Substitutions in a minibinder against an Hpt domain

The binder covers a mostly helical surface of an Hpt domain-containing protein from Acidobacteriota, where a patch of nonpolar side chains lies beside a stretch of polar and charged ones. The structures described here are computer models, and every effect on binding is predicted from them, not measured.

Target sequence: MDVRMNTPPVDPEVLEMLETLQEPGEPDILVELLTLFLRDTPERLRELTVEPLPVPTAARVAHTVKGSAGNIGASRLQQLAGDLEHACRPDRQDEARAALPTLVAALSAEYARVAQHLQLVIVARGGGAASSTH

Starting binder, 76 residues: SRLARIVRTILSLMRQIREAFLALMRARAEGDPEAAPGAKEDIEHLLDQLEVWLRLFRAARRPRRRRRRRDDDDDA

Predicted structure:
Amino acid sequence: MDVRMNTPPVDPEVLEMLETLQEPGEPDILVELLTLFLRDTPERLRELTVEPLPVPTAARVAHTVKGSAGNIGASRLQQLAGDLEHACRPDRQDEARAALPTLVAALSAEYARVAQHLQLVIVARGGGAASSTH
Amino acid sequence: SRLARIVRTILSLMRQIREAFLALMRARAEGDPEAAPGAKEDIEHLLDQLEVWLRLFRAARRPRRRRRRRDDDDDA
Repeated sequence: MDVRMNTPPVDPEVLEMLETLQEPGEPDILVELLTLFLRDTPERLRELTVEPLPVPTAARVAHTVKGSAGNIGASRLQQLAGDLEHACRPDRQDEARAALPTLVAALSAEYARVAQHLQLVIVARGGGAASSTH
Repeated sequence: SRLARIVRTILSLMRQIREAFLALMRARAEGDPEAAPGAKEDIEHLLDQLEVWLRLFRAARRPRRRRRRRDDDDDA
């Protein structure tokens, strides 16, 4: 089914590490982090749909998404955001213009893959299935 | 290490907050109140994230070597 998902969209070691820090009786801290990521990142990516897309806007969005993706271990998303940011350097304006559509499409596709995965993680933790008796 | 990742994340969030604040101040200084229409919301989102990561930082410093002090009069 998911050949494109051989490499997980989010580093499971990062998610596992965050799980070990959960304090008993407190709201699920991993769900809180992932919910914030899923709330904020689409707003940033929507800025890339402006026509024409200014290179400074693409650079700023790329920088922000690179940070957000890195914080939660979304390594491929982080890498693609870094590639977009690098392509937007001031000494590369003509090259950046040529590469922007491809890099934006790749970034958006990887976000969709990350988001789908994170929603499953949230459901598995917040859906109550694990608490229904075993 | 897990602590190193948490510290790196906190520093990254602080850098992003500073950048967002500077953008807001620049827009206001240029007399363009519409130049940063979502900047306050962006700062609030980053602060929400930072708060959770600070709780993670405190949890990662979990006091395994923390013992019962105050000891004694405990059990009142």

The binder's first helix lies against target Val14, Met17 and Asn71. Its second runs from target Arg44 and Asp40 across Leu36, Leu33 and Ile29 to Leu18 and Leu21. All substitutions are in the binder, and each mutant is built from and compared with the reference, the best design so far.

Mutant 1. What happens with Ala20Leu in the first helix and Pro63Arg in the second? Prediction: A gain in binding. Position 20 has no lasting contact before or after, while Arg63 grazes target Thr20, which proline did not, and binder Ala59 now rests on target Glu23. Removing a proline may steady the helix, but the substitutions' effects cannot be separated. Both enter the reference.

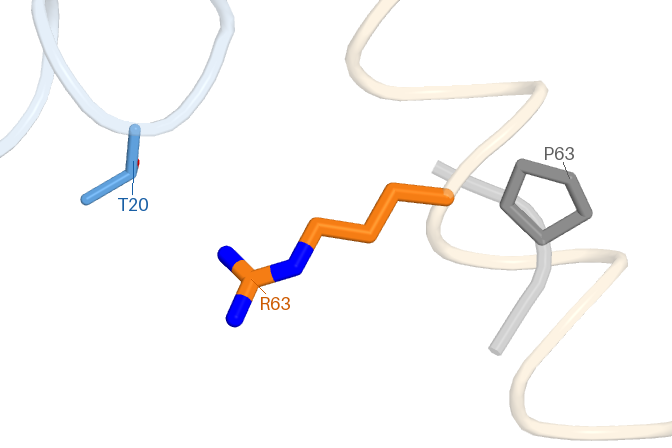
Pro63Arg near target Thr20, with the old binder laid onto the new pose, the old side chain gray, the new one orange and the target blue. Here and below, any dashes link polar atoms that lie close in one sampled model; a bond that most other predictions lack is treated as absent in the text.

Mutant 2. How does Gln16Lys, in the first helix, fare with Arg62Gln, in the second? Prediction: Modeled binding is much weaker. Position 16 stays peripheral, brushing target Thr64 and now His63. Gln62 gives up arginine's packing and salt bridge with target Glu23, and binder Ala59 also leaves that residue. A new bridge from binder Arg66 to target Glu23 apparently does not compensate, though either substitution could be responsible.

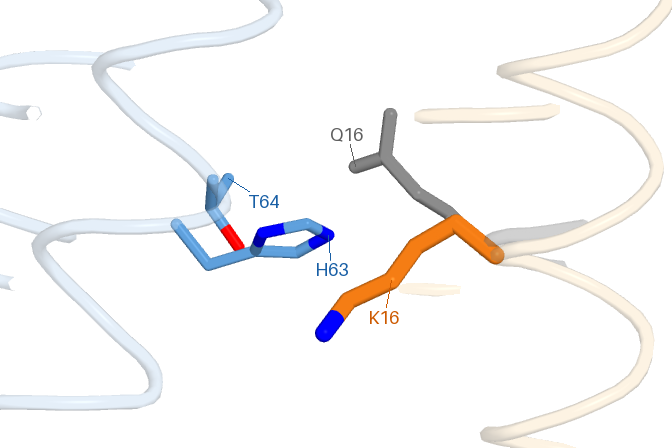
Gln16Lys beside target His63 and Thr64.

Mutant 3. What does Leu56Lys do in the second helix? Prediction: It brings a large loss. Leu56 nestles among target Leu18, Leu21 and Ile29, whereas the lysine mutant cannot be placed reliably on the target. The likely cause is the cost of burying a charge among nonpolar side chains.

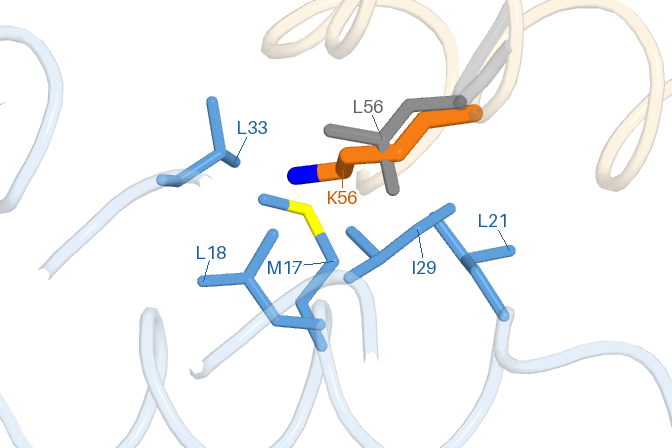
Leu56Lys with target Met17, Leu18, Leu21, Ile29 and Leu33.

Mutant 4. How does binding respond to Arg5Tyr in the first helix? Prediction: It is expected to be stronger. Arginine touches target Val14 and hydrogen-bonds to the backbone of target Gly70. Tyrosine keeps these interactions, adds packing against target Met17 and Asn71, and hydrogen-bonds to the latter's backbone. A broad ring with a polar tip seems to suit this mixed surface. Tyr5 is carried forward.

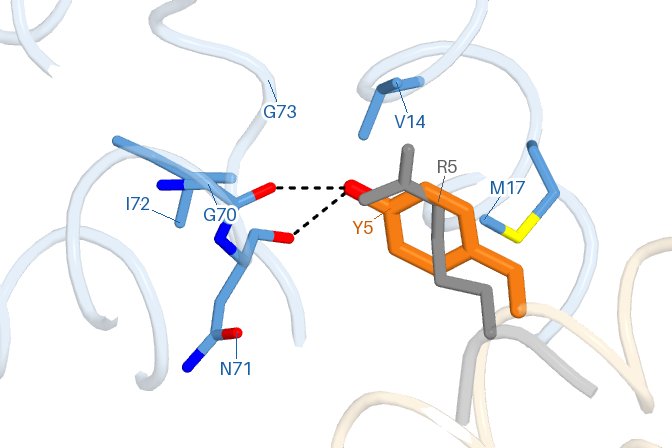
Arg5Tyr among target Val14, Met17, Gly70 and Asn71.

Mutant 5. What follows from Pro37Glu and Arg55Asn, both in the second helix? Prediction: A loss in binding. Pro37 only skims target Arg60, but Arg55 lies along target Ile29 and forms a salt bridge with target Glu32. Neither replacement holds a contact, and binder Leu56 and Ala59 lose some packing, although salt bridges appear farther along the helix. Asparagine is probably too short, and lacks the charge, to stand in for arginine, but Glu37 may contribute.

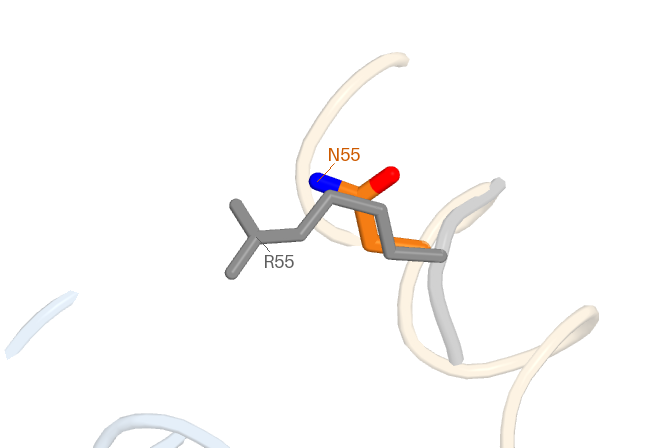
Arg55Asn, with the old binder laid onto the new pose and no target residue near enough to draw.

Mutant 6. What is the effect of Tyr5Phe together with Leu56Val? Prediction: Computed binding weakens. Phe5 keeps the ring's packing but, lacking a hydroxyl, loses the hydrogen bonds to the target backbone at Gly70 and Asn71. The shorter Val56 still meets target Leu18 and Ile29 but falls short of Leu21. Each conservative substitution removes something, so either may account for the result.

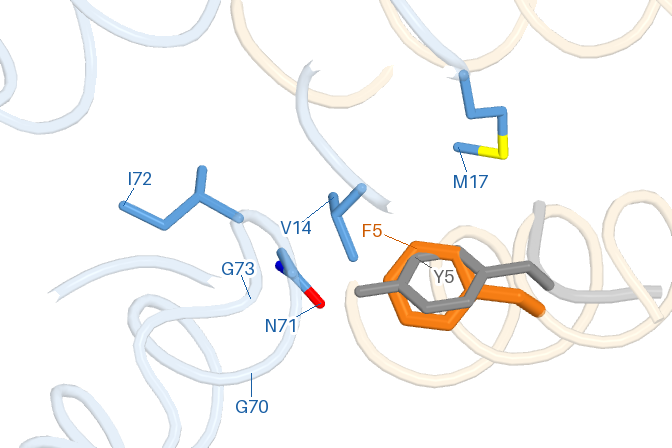
Tyr5Phe with target Val14, Met17, Gly70 and Asn71.

Mutant 7. Does Leu20Glu in the first helix alter binding? Prediction: There is essentially no change, and the reference keeps leucine. Leu20 brushes target Arg60, and glutamate brushes both that residue and target Thr64 without forming a salt bridge. Such a marginal position appears to tolerate very different chemistry.

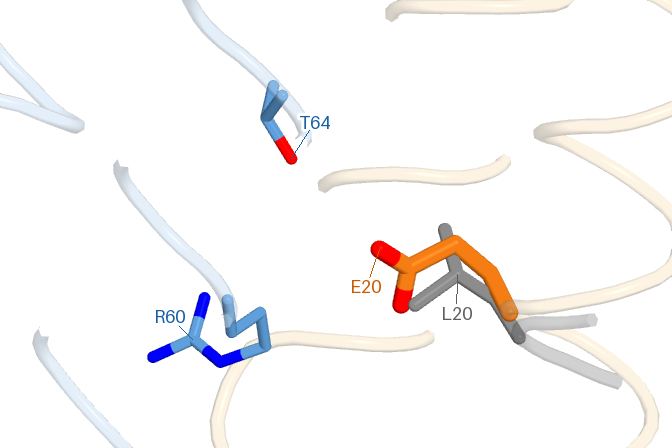
Leu20Glu near target Arg60 and Thr64.

Mutant 8. What comes of Leu13Ala in the first helix with Ala59Gly in the second? Prediction: The loss is large. Ala13 gives up a faint contact with target Asn71, and Gly59 loses alanine's packing on target Leu21 and Glu23. Binder Leu56 also slips from target Leu18, while new contacts arise elsewhere. Glycine may loosen its helix, and trimming Leu13 may weaken the binder's own packing, but their shares are unknown.

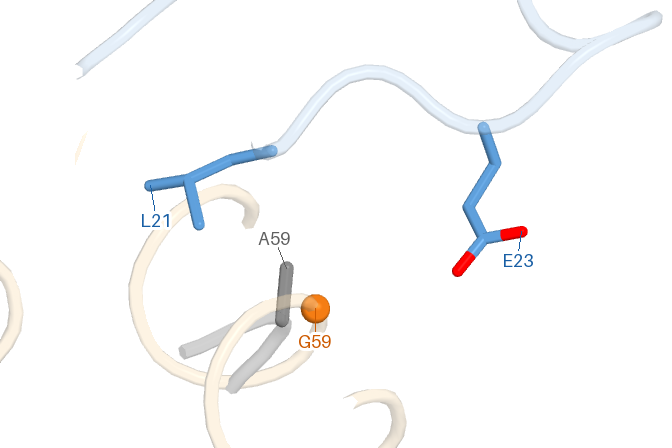
Ala59Gly beside target Leu21 and Glu23.

Mutant 9. How do Arg2Asn and Leu20Phe, both in the first helix, compare with the reference? Prediction: Binding is expected to stay level, and neither is kept. Asn2 still touches target Met17 but drops the hydrogen bond to target Thr20. Phe20 sits more fully against target Arg60, and binder Arg62 gains packing on target Glu23. These differences may be minor or may cancel.

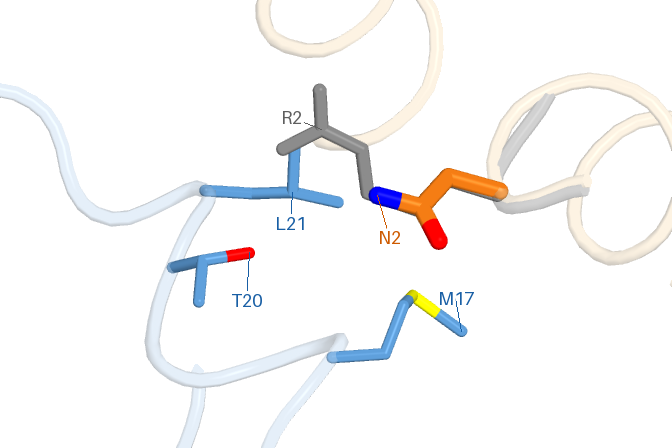
Arg2Asn with target Met17, Thr20 and Leu21.

Mutant 10. What does Val52Ala do in the second helix? Prediction: Modeled binding is weaker. Valine spans target Ile29 and Leu33, whereas alanine reaches only Leu33. Binder Arg55, Leu56 and Ala59 also lose packing, which suggests that an underfilled spot here loosens the neighboring turns of the helix from the target.

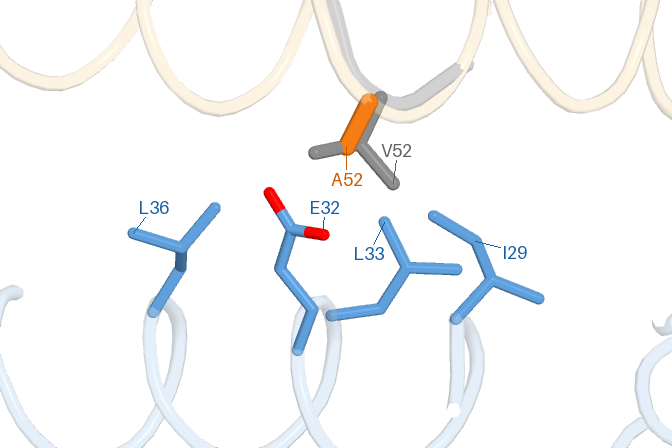
Val52Ala facing target Ile29, Glu32, Leu33 and Leu36.

Mutant 11. What about Val52Trp at the same position? Prediction: A large loss results. Tryptophan retains target Ile29 and Leu33 and extends to Pro27 and Glu32. However, salt bridges from binder Arg55 to target Glu32 and from binder Asp42 to target Arg60 disappear, as does the hydrogen bond from binder Gln49 to target Asp40. The ring probably pushes the helix out of place, so this site seems to favor an intermediate size.

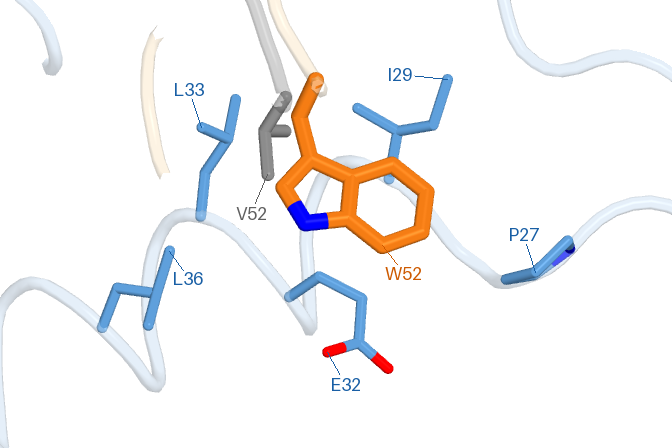
Val52Trp with target Pro27, Ile29, Glu32, Leu33 and Leu36.

Mutant 12. How does Arg63Tyr, late in the second helix, fare? Prediction: Computed binding is about the same, so arginine stays. In the current reference, Arg63 leans on target Leu21 and hydrogen-bonds to the target backbone at Thr20 and Gln22. Tyrosine keeps only the packing, while binder Asp42 gains a hydrogen bond to target Thr64. Arginine's backbone bonds thus look dispensable or easily offset.

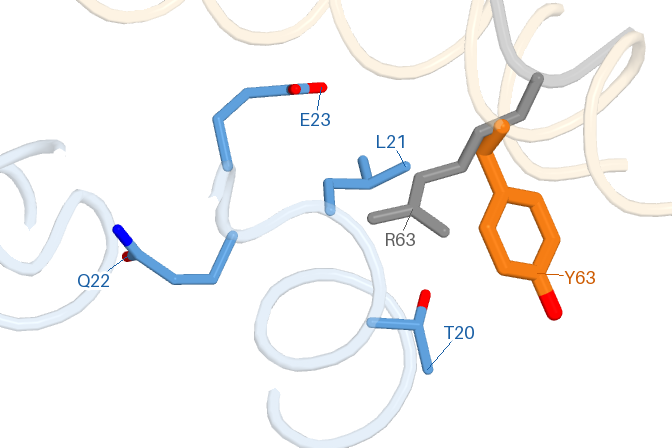
Arg63Tyr beside target Thr20, Leu21, Gln22 and Glu23.

Mutant 13. What happens when Leu20Ile accompanies Gln49Ile, a second-helix substitution? Prediction: The pair produces a loss. Ile20 drops a light contact with target Arg60. Ile49 still meets target Leu36 but cannot make glutamine's hydrogen bond to target Asp40, and binder Asp48 and Ala60 lose packing. Since position 20 tolerates other replacements, Gln49Ile is the likelier cause, though it is not tested alone.

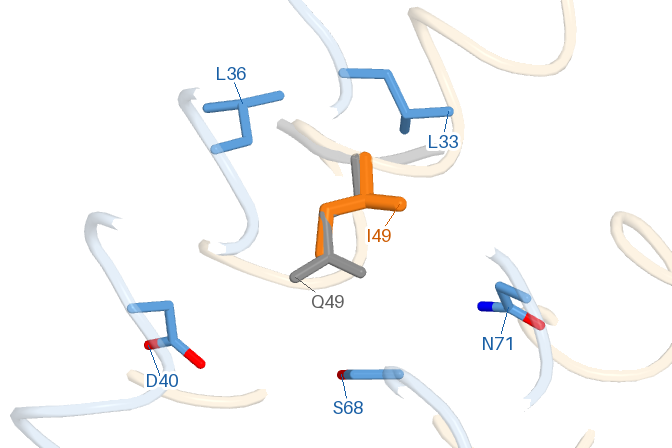
Gln49Ile among target Leu33, Leu36, Asp40, Ser68 and Asn71.

Mutant 14. What do Ile6Thr in the first helix and Arg64Ala in the second do together? Prediction: Modeled binding is stronger. Position 6 grazes target Leu21 either way, and position 64 has no lasting contact, so their own contacts do not explain the result. Elsewhere, binder Arg2 gains packing on target Leu21 as binder Arg63 loses it, and binder Asp42 hydrogen-bonds to target Thr64. The effect may be indirect. Both substitutions join the reference.

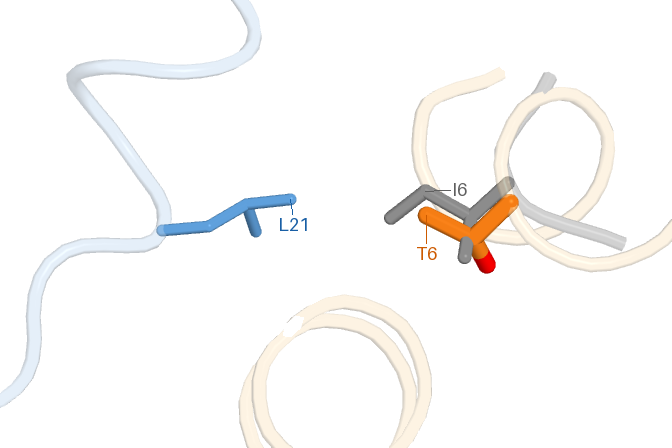
Ile6Thr near target Leu21.

Mutant 15. Does His45Tyr in the second helix shift binding? Prediction: No appreciable change, and histidine remains. His45 hydrogen-bonds to target Asp40 and Arg44. Tyrosine keeps the packing against target Asp40 but bonds to target Ser68 instead, while binder Gln49 loses its hold on target Leu36 and Asp40. This polar region seems to accept alternative arrangements, so even the Gln49 hydrogen bond is not always needed.

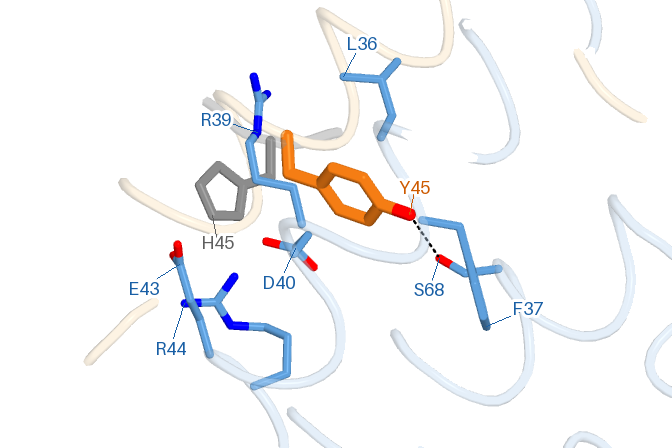
His45Tyr with target Leu36, Arg39, Asp40, Arg44 and Ser68.

Mutant 16. What is the outcome of Leu56Glu? Prediction: Binding is expected to be far weaker. Glutamate keeps none of leucine's contacts with target Leu18, Leu21 and Ile29, and the binder adopts a different pose. Taken with Leu56Lys, this suggests that the nonpolar patch rejects a charge of either sign.

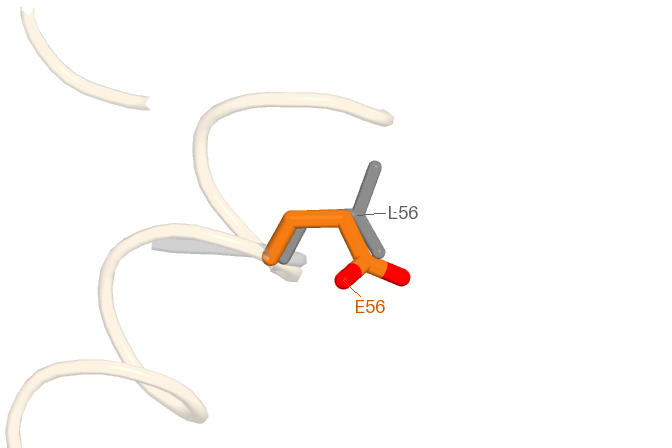
Leu56Glu, with the old binder laid onto the new pose and no target residue close enough to show.

Mutant 17. How do Asp42Ser and His45Gly, both in the second helix, affect the design? Prediction: Computed binding holds about steady, and neither is adopted. Ser42 loses aspartate's salt bridge to target Arg60 and its contacts with target Thor64, but still touches target Arg44 and now hydrogen-bonds to it. Gly45 loses histidine's hydrogen bonds and merely skirts target Arg39 and Asp40. Either the lost contacts add little, or new ones from binder Arg63 to target Leu21, Gln22 and Glu23 compensate.

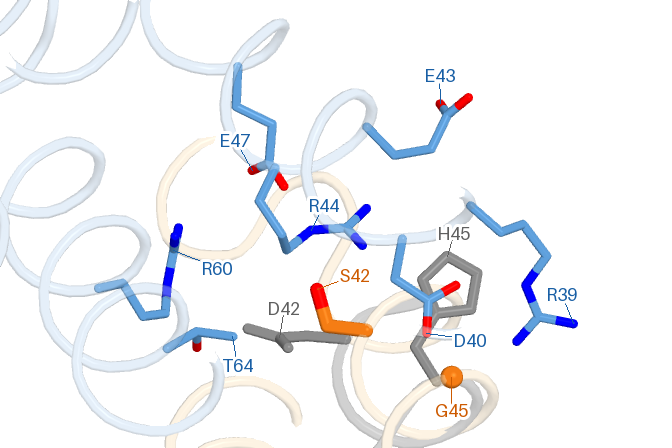
Asp42Ser and His45Gly with target Arg39, Asp40, Arg44, Arg60 and Thr64.

Mutant 18. What results from Glu41His with Leu56Phe in the second helix? Prediction: A large loss in binding. Position 41 brushes target Arg44 before and after. Phe56 keeps leucine's partners and adds target Leu30 and Leu33, yet binder Tyr5 loses packing on target Asn71, binder Leu20 loses it on target Arg60, and binder His45 loses its hydrogen bond to target Asp40. The bulkier ring may disturb the overall fit, though His41 cannot be excluded.

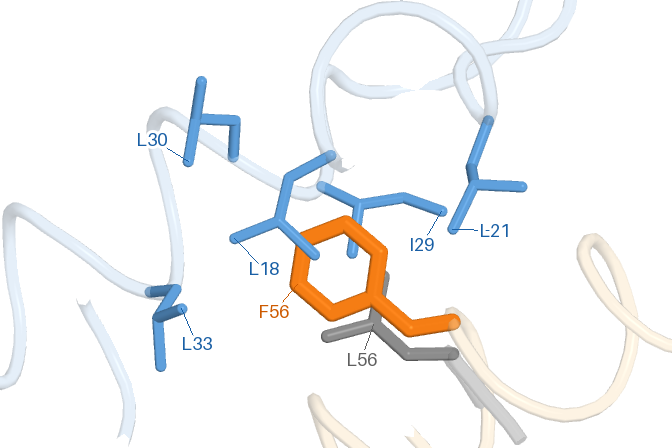
Leu56Phe among target Leu18, Leu21, Ile29, Leu30 and Leu33.

Mutant 19. How does the binder fare with Tyr5Met and Leu56Met? Prediction: Modeled binding is much weaker. In the reference, Tyr5 bonds to the target backbone and Leu56 fills the nonpolar patch, but the mutant has no dependable pose from which to read contacts. Flexible methionine offers neither tyrosine's ring and hydroxyl nor leucine's branched shape, and either difference could matter.

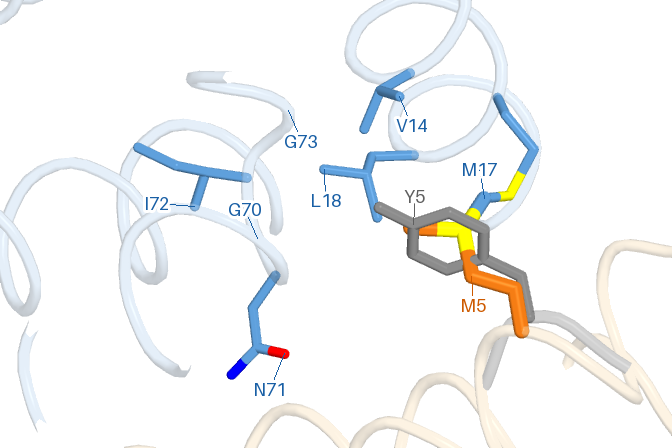
Tyr5Met with target Val14, Met17, Leu18, Gly70 and Asn71.

The best design overall is mutant 14, which carries Arg5Tyr, Ile6Thr, Ala20Leu, Pro63Arg and Arg64Ala. Its predicted binding is much stronger than that of the starting binder, and its interface is modeled with confidence.

Final binder: SRLAYTVRTILSLMRQIRELFLALMRARAEGDPEAAPGAKEDIEHLLDQLEVWLRLFRAARRRARRRRRRDDDDDA

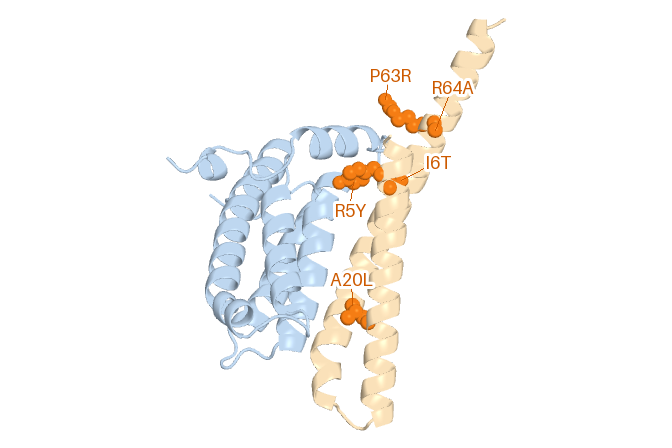
The whole final complex, with the target pale blue, the binder pale orange and the side chains that differ from the start as orange spheres.

The predictions favor a binder whose second helix fits closely against target Leu18, Leu21, Ile29 and Leu33. That means valine at binder position 52, where both a smaller and a larger residue do worse, and leucine at 56, where every mutant with a replacement shows a predicted loss. Binder Trp53 lies on the same patch, but its importance is untested. In the first helix, the predictions favor tyrosine at 5, with its ring against target Val14 and Met17 and its hydroxyl within reach of the target backbone at Gly70 and Asn71.

Around this core, paired substitutions give more tentative support to binder Arg55 and Arg62, opposite target Glu32 and Glu23 respectively, and to keeping binder Leu13, polar Gln49 and small, helix-friendly Ala59. Binder positions 2, 20, 42, 45 and 63 appear more forgiving. The predictions argue against a charge at 56, against shrinking or enlarging the side chains at 52 and 56, and possibly against glycine at 59. Above all, they disfavor bulk that adds local contacts while costing others across the interface.